# Editing a helical minibinder against a phosphohydrolase

The target is a phosphohydrolase from Candidatus Thermoplasmatota.

Target sequence: MEELLGEVLRRSGEAGVHGLEHALRVMKWALFLGKNVGADLEVLSVAALLHDIVRDGEDHALRSAEEARRILLAHGYDEEFADRVYLAIRDHSYSSGRVPETLEGKVLSDADKLDALGFVGIARVFQYSGSHGRTIVESLEHIREKLLTLPQEMYLETSKVLAEWLVGRVEEFLDGITKELQILDSF

Starting binder sequence: MLTEEEVEEIINEMEKKLEKLAKIYQKRLEKAKDEEEEKEILDAFFIRLLRHIKYFVKKLKEN

Predicted starting complex, target first:
């Protein structure tokens, strides 16, 4: 339990506050979207903070939800609040195949996808690739296959509009880097 | 009633406070001498983190 919180804090330390920075950007998106649609802002804030607390093994979203529930109960939150955070985290991940059952789950899912887009999203892809041995070409393939379709997977209309704008940033990058690589191939 | 600009200001202030808190506790964690001290530091960090979140969420709801 403390070990999992230590993970969040150590990620911030090794990359400065970069590990926590993702959680905070997701929280900012979630609060903006959630206030607009009347979602529970405390549930959203805590869910965003804890949504990536488990990083290893299969079904990271479910395991993070289980750990978040355990941690919240240990720190005096009631079962209803902890269960709402659990559901939001469990169902948030695009890759898990789950569909959010709650408004907070929909907001968190959209917020997490928004952080995968735009110039920030591109930077995150290459940060991951550098740590995992993915080449530039493999990273560009990932961007084309996974990020450009995210607007169609948004639950909220506001999220879709924002995602389309951020995809425009991703398309601008892809056009630029493709042209540069084509120039090099012409030499 | 809060304007969109005021909501953004509150959210940005919260982010800055939480980042600052994380940097303080990161430095303490680096200096921890054993696992017992690490657990104490992490527990204190979590309590403070949730307290700040509760404060800012209340500001977003009431103002």
């Amino acid at each position: 339990m403390e070990e999992l919180l230590g993970e969040v804090l150590r990620r911030s330390g090794e990359a400065g506050v970069h590990g926590l920075e993702h959680a905070l950007r997701v929280m900012k998106w979630a609060l903006f979207l959630g206030k607009n649609v009347g979602a529970d802002l405390e549930v959203l804030s805590v869910a965003a903070l804890l949504h990536d607390i488990v990083r290893d093994g299969e079904d990271h979203a479910l395991r993070s939800a289980e750990e978040a529930r355990r941690i919240l109960l240990a720190h005096g939150y009631d079962e209803e609040f902890a269960d709402r955070v659990y559901l939001a985290i469990r169902d948030h991940s695009y890759s898990s195949g789950r569909v959010p059952e709650t408004l907070e789950g929909k907001v968190l899912s959209d917020a997490d996808k928004l952080d995968a887009l735009g110039f920030v999203g591109i930077a995150r892809v290459f940060q991951y690739s550098g740590s995992h041995g993915r080449t530039i070409v493999e990273s560009l393939e990932h961007i084309r296959e996974k990020l450009l379709t995210l607007p169609q997977e948004m639950y909220l209309e506001t999220s879709k509009v924002l995602a389309e704008w951020l995809v425009g940033r991703v398309e601008e990058f892809l056009d630029g880097i493709t042209k540069e690589l084509q120039i090099l191939d012409s030499f | 009633m809060l304007t969109e600009e005021e909501v953004e200001e509150i959210i940005n202030e919260m982010e800055k406070k939480l980042e600052k808190l994380a940097k303080i506790y990161q430095k303490r964690l680096e200096k921890a001498k054993d696992e017992e001290e690490e657990k104490e530091i992490l527990d204190a960090f979590f309590i403070r983190l949730l307290r700040h979140i509760k404060y800012f969420v209340k500001k977003l709801k009431e103002n």

All structures and binding outcomes here are computational estimates, and none has been measured.

## Candidate 1: L42Y

Consider L42Y, which is predicted to hurt binding severely. In the parent, meaning the best design so far, L42 sits in the binder's second helix and rests against target E2, G6 and L9. With tyrosine there, the complex cannot be modelled reliably. Glycine lets a neighbouring helix approach closely, so the large ring may simply lack room. The starting design remains the parent.

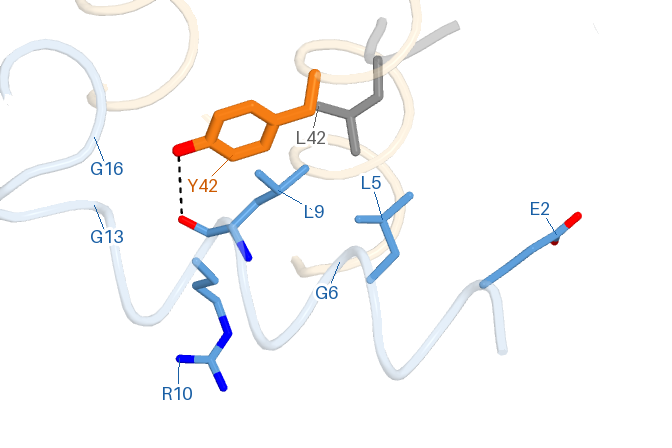
L42Y near target E2, G6 and L9, with the old side chain in gray, the new one in orange and target residues in blue. Only one of the repeated predictions is pictured each time, with dashes for its possible hydrogen bonds; only those that persist from model to model count as bonds in the text.

## Candidate 2: L18E + F46Y

Next to the parent, the L18E + F46Y variant is predicted to bind far worse. L18, in the binder's first helix, contacts target L24 and M27, while F46, in the second, meets target L5, I71 and H75. The variant has no dependable placement on the target. Both edits bring polar groups to largely nonpolar surfaces, which could be costly, but their effects cannot be separated. Neither is kept.

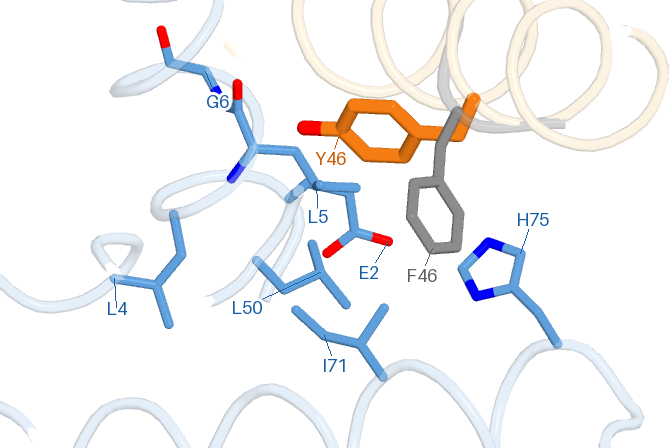
F46Y near target L5, I71 and H75, with the variant laid onto the parent's pose.

## Candidate 3: L18W

For the L18W variant, predicted binding deteriorates sharply. The binder's leucine lies against target L24 and M27, whereas the position of the tryptophan is uncertain. Since the new side chain is also hydrophobic, this site probably selects for size and shape as well. Leucine stays.

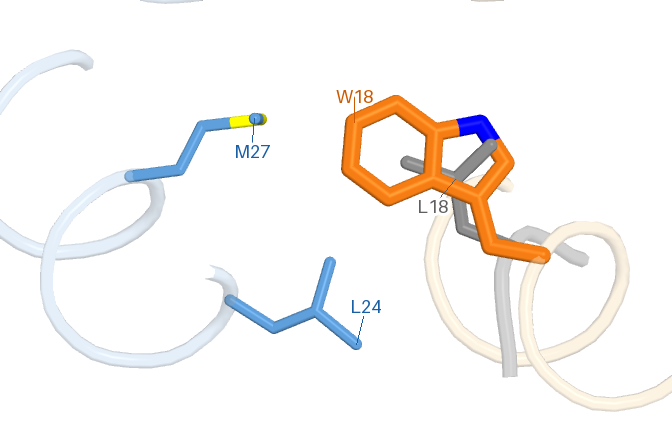
L18W beside target L24 and M27.

## Candidate 4: L29G

When L29G is introduced, the complex is expected to be much weaker. L29, late in the binder's first helix, leans on target L9 and R10. Glycine has no side chain to offer them and tends to destabilize helices. Either effect could explain why no convincing binding arrangement emerges, and the edit is dropped.

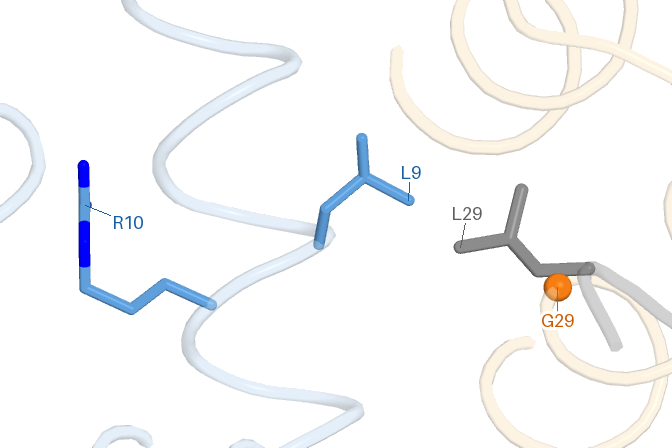
L29G beside target L9 and R10.

## Candidate 5: K54H

In summary, K54H is a predicted setback. K54, in the binder's second helix, only grazes target E42, and the histidine variant cannot be placed with confidence. Histidine is shorter and mostly uncharged, so it may forfeit an attraction to the glutamate, though so faint a contact explains little. The parent stands.

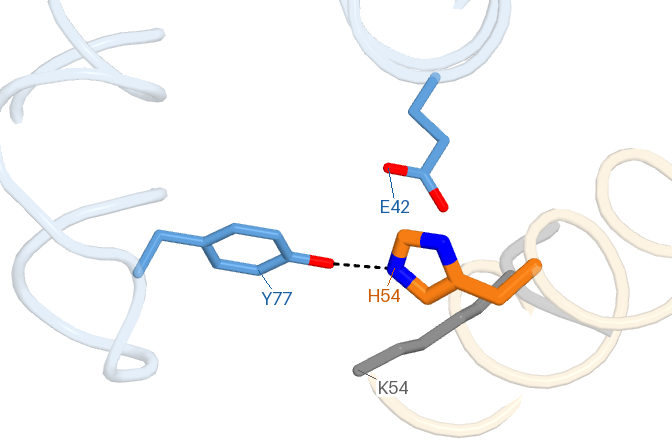
K54H near target E42 and Y77.

## Candidate 6: F45S

The modelled interaction of the F45S variant loses strength against the parent. F45, in the binder's second helix, covers target L9, and the serine variant yields no trustworthy complex. A small polar side chain presumably leaves that leucine poorly covered. Phenylalanine is retained.

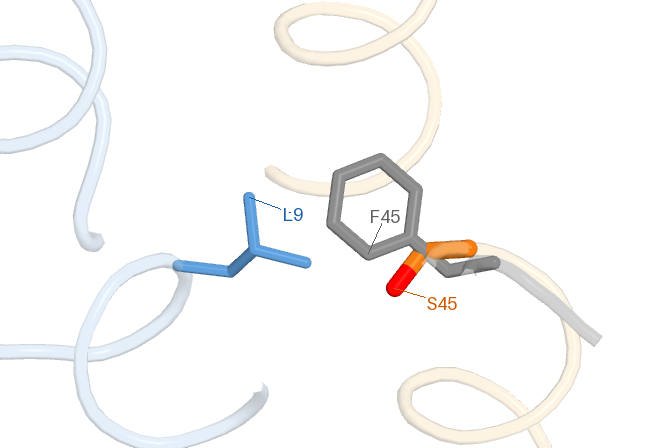
F45S beside target L9.

## Candidate 7: A22V

Take A22V, which is predicted to hurt binding. A22, in the binder's first helix, makes glancing contact with target L9 and L20. The valine variant has no reliable model. Valine is bulkier near the backbone and less favourable in a helix, and either property might matter here. The edit is set aside.

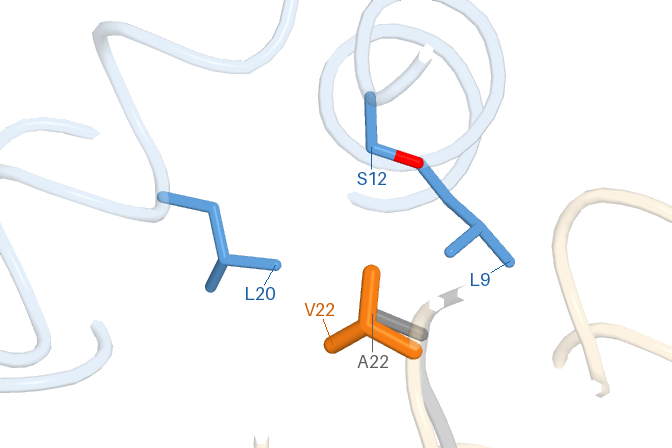
A22V near target L9, S12 and L20.

## Candidate 8: E15D

Compared with the parent, the E15D variant binds far worse in the prediction. E15, in the binder's first helix, lies along target K28 and forms a salt bridge with it. With aspartate, the binding arrangement becomes uncertain. The charge is unchanged, so the likely causes are a shorter reach and a lower helix propensity. Glutamate stays.

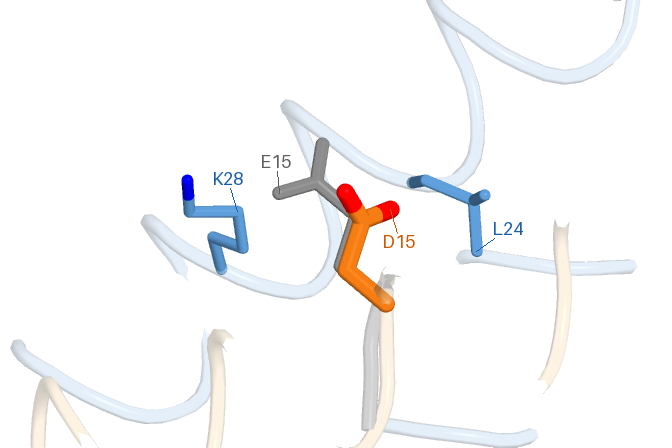
E15D near target L24 and K28, with the variant laid onto the parent's pose.

## Candidate 9: K61N

For the K61N variant, predicted binding improves greatly. K61, near the end of the binder's second helix, has no persistent contact with the target. Asparagine brushes target K35 and L41, and elsewhere binder I53 gains a contact with target S45. Removing a positive charge near target K35 may help the helix settle, although these modest changes do not fully explain so large a gain. This candidate becomes the parent.

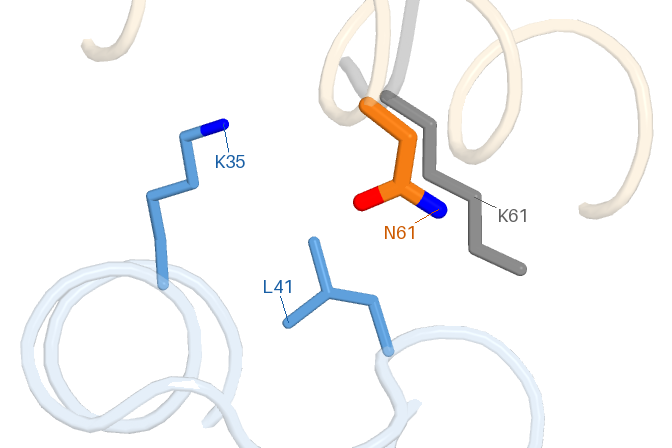
K61N near target K35 and L41.

## Candidate 10: A22E + L29M

With A22E + L29M introduced, the computed complex is much weaker. In the parent, binder A22 lightly touches target L9 and L20, and binder L29 rests on target R10. The variant finds no well-defined position. Glutamate brings a charge close to leucines, and methionine replaces a branched side chain with a more flexible one, but the loss cannot be assigned to either alone. Both are discarded.

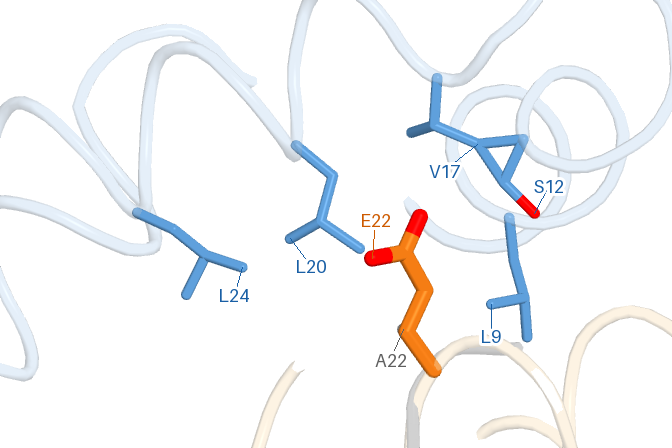
A22E near target L9, S12 and L20.

## Candidate 11: L60M

The verdict on L60M is a large predicted setback. L60, near the end of the binder's second helix, nestles against target L31 and L41, and a backbone hydrogen bond links it to target K35. Methionine keeps all these contacts, so they do not explain the result. Leucine's branched shape may simply fit better. It is retained.

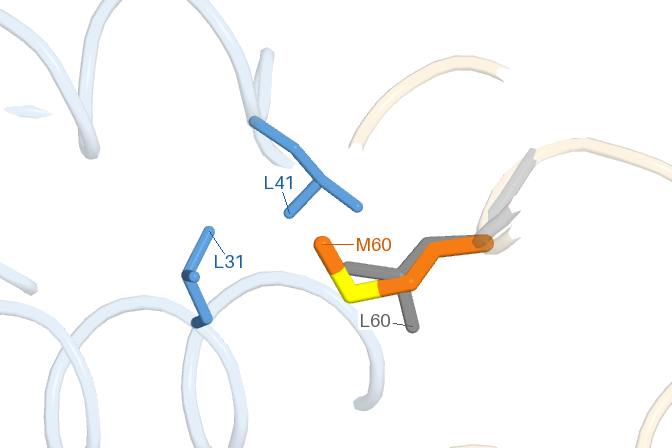
L60M beside target L31 and L41.

## Candidate 12: L60K

The interaction made by the L60K variant is predicted to lose much of the parent's strength. No reliable complex remains to compare with the contacts of binder L60. Lysine would put a charge against target L31 and L41 and close to the positive K35, plausibly adding a chemical mismatch to a change of shape. The parent is unchanged.

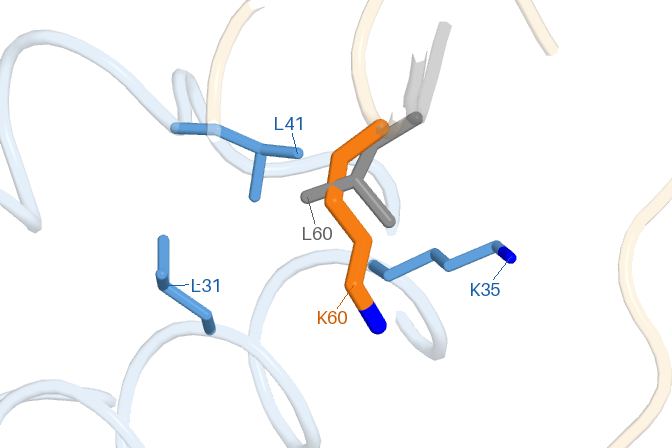
L60K near target L31, K35 and L41.

## Candidate 13: L42V

Now consider L42V, which is predicted to help binding. In the present parent, binder L42 contacts target G6, whereas valine meets both L5 and G6. Binder Y25 also gains contact with target L9, while binder Q26 loses a hydrogen bond to target S12. Together with the predicted loss from tyrosine, this suggests a tight space where a compact side chain sits best. L42V joins K61N in the parent.

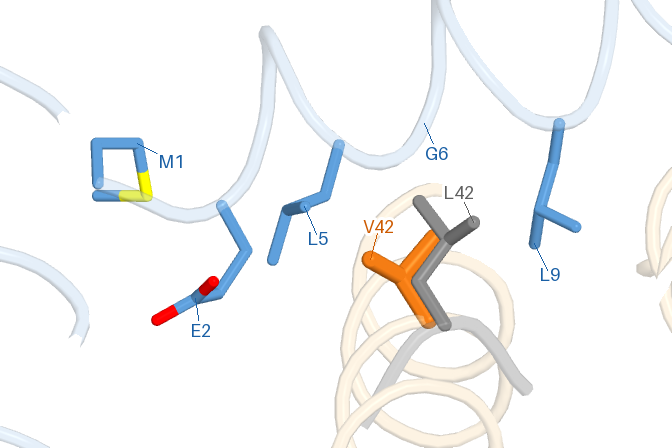
L42V near target L5, G6 and L9.

## Candidate 14: F46L

Beside the parent, the F46L variant is expected to bind worse. Binder F46 reaches target L5, L50, I71 and H75. Leucine keeps L5, I71 and H75 but loses target L50, and a new contact between binder V42 and target E2 does not compensate. The ring probably fills this recess more completely, and it is kept.

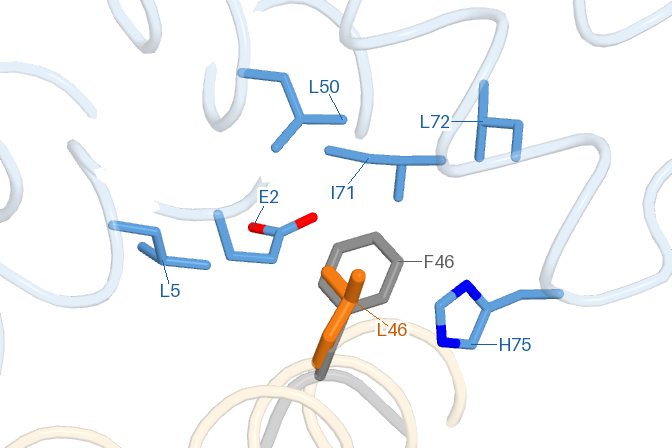
F46L among target L5, L50, I71 and H75.

## Candidate 15: L60Y

For the L60Y variant, computed binding deteriorates steeply. Binder L60 fits against target L31 and L41, but the tyrosine variant cannot be positioned dependably. Flexible, charged and aromatic replacements all fare badly here, which suggests a site closely matched to leucine. The edit is not carried forward.

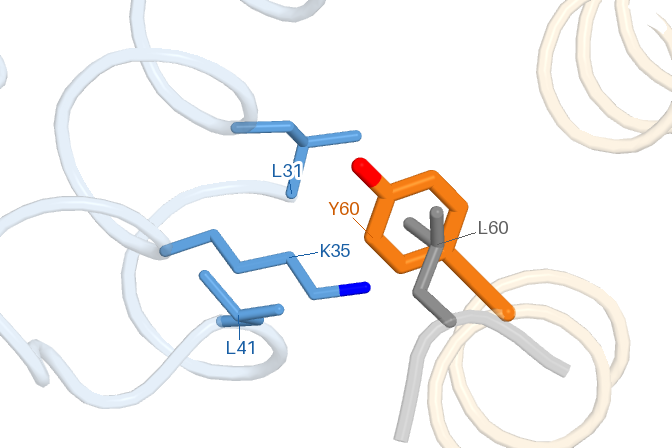
L60Y near target L31, K35 and L41.

## Candidate 16: M14Y

When M14Y is introduced, the predicted complex is weaker. M14, in the binder's first helix, lies against target M27 and L31. Tyrosine preserves these contacts and adds a hydrogen bond to target S45, while binder L18 gains contact with target L49. The contacts therefore do not account for the loss. A rigid ring or a partly buried hydroxyl may cost more than the new bond returns. Methionine stays.

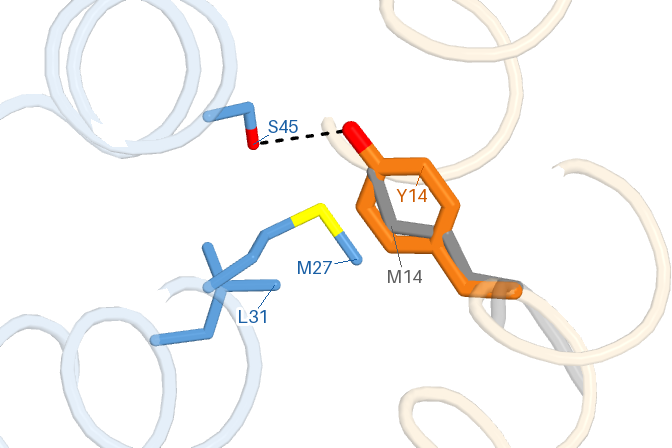
M14Y near target M27, L31 and S45.

## Candidate 17: A22V

On the present parent, A22V again amounts to a predicted setback. Binder A22 skims target L9, S12 and L20, whereas valine presses on L20 alone. Binder E8 gains contact with target F32, and binder Q26 forms a hydrogen bond to the backbone of target L9. However, binder E15 and E19 both lose contact with target L24, and E19 also moves away from the like-charged target E21. The extra bulk seems to shift the first helix to its overall disadvantage, so alanine remains.

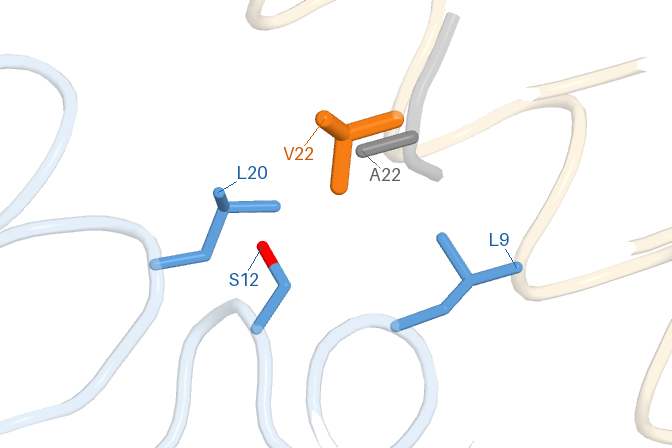
A22V beside target L9, S12 and L20.

## Candidate 18: E19R + L50F

The modelled interaction of the E19R + L50F variant gains strength over the parent. In the binder's first helix, E19 touches target L24 but sits near the negative target E21. Arginine keeps the L24 contact and turns that like-charge pairing into a salt bridge. In the second helix, binder L50 contacts only target Y77, whereas phenylalanine also reaches target V46, I71, L72 and H75.

Elsewhere, binder A22 settles against target L20, and binder K54 gains a hydrogen bond to target Y77. Against this, binder V42 loses contact with target G6, and binder E35 approaches the like-charged target E3. Both edits make chemical sense, but neither can be credited separately. They are carried forward together.

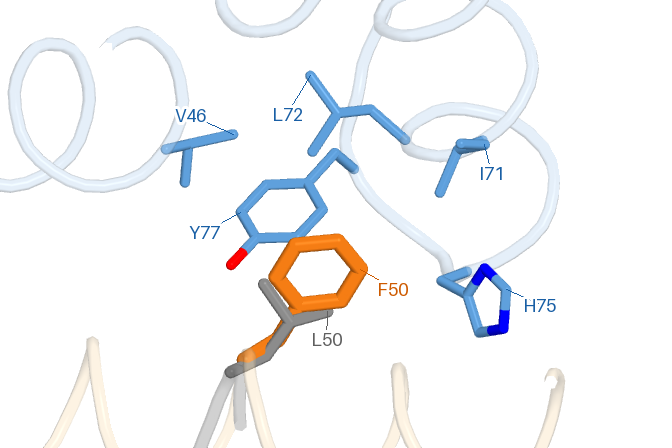
L50F among target V46, I71, L72, H75 and Y77.

## The resulting design

The best design overall carries E19R + L42V + L50F + K61N. It is predicted to bind far better than the starting design, and its interface is modelled with confidence.

Final binder sequence: MLTEEEVEEIINEMEKKLRKLAKIYQKRLEKAKDEEEEKEIVDAFFIRLFRHIKYFVKKLNEN

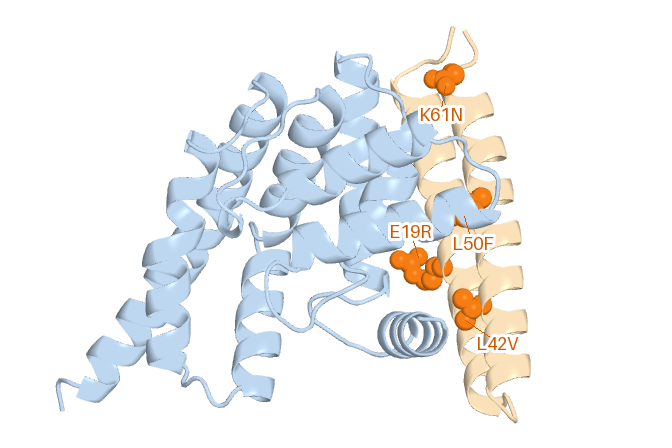
The whole final complex, with the target in pale blue, the binder in pale orange and side chains that differ from the start as orange spheres.

## What this target wants from a binder

The predictions favor two helices carrying closely fitted hydrophobic side chains. On the binder's first helix, these are M14 against target M27 and L31, L18 against target M27, and L29 against target G6, L9 and R10. On the second, F45 covers target L9, F46 meets target L5, I71 and H75, and L60 fits against target L31 and L41. F50 extends the aromatic contact to target V46, L72 and Y77, though it is tested only alongside R19. Binder I11, I53 and V57 also line the modelled interface but are never varied.

Small side chains are favored where space appears limited: alanine at binder position 22 and valine at 42. Around the nonpolar core, the models favor complementary charges with enough reach, pairing binder E15 with target K28, binder K54 with target E42 and, with less direct evidence, binder R19 with target E21. Neutral asparagine is preferred to lysine at binder position 61, near target K35.

The predictions argue against large rings at binder positions 14, 18, 42 and 60, smaller side chains at 15, 29, 45 and 46, and a charge at 60. Even a conservative edit, or one that adds a hydrogen bond, can lower predicted binding on this surface.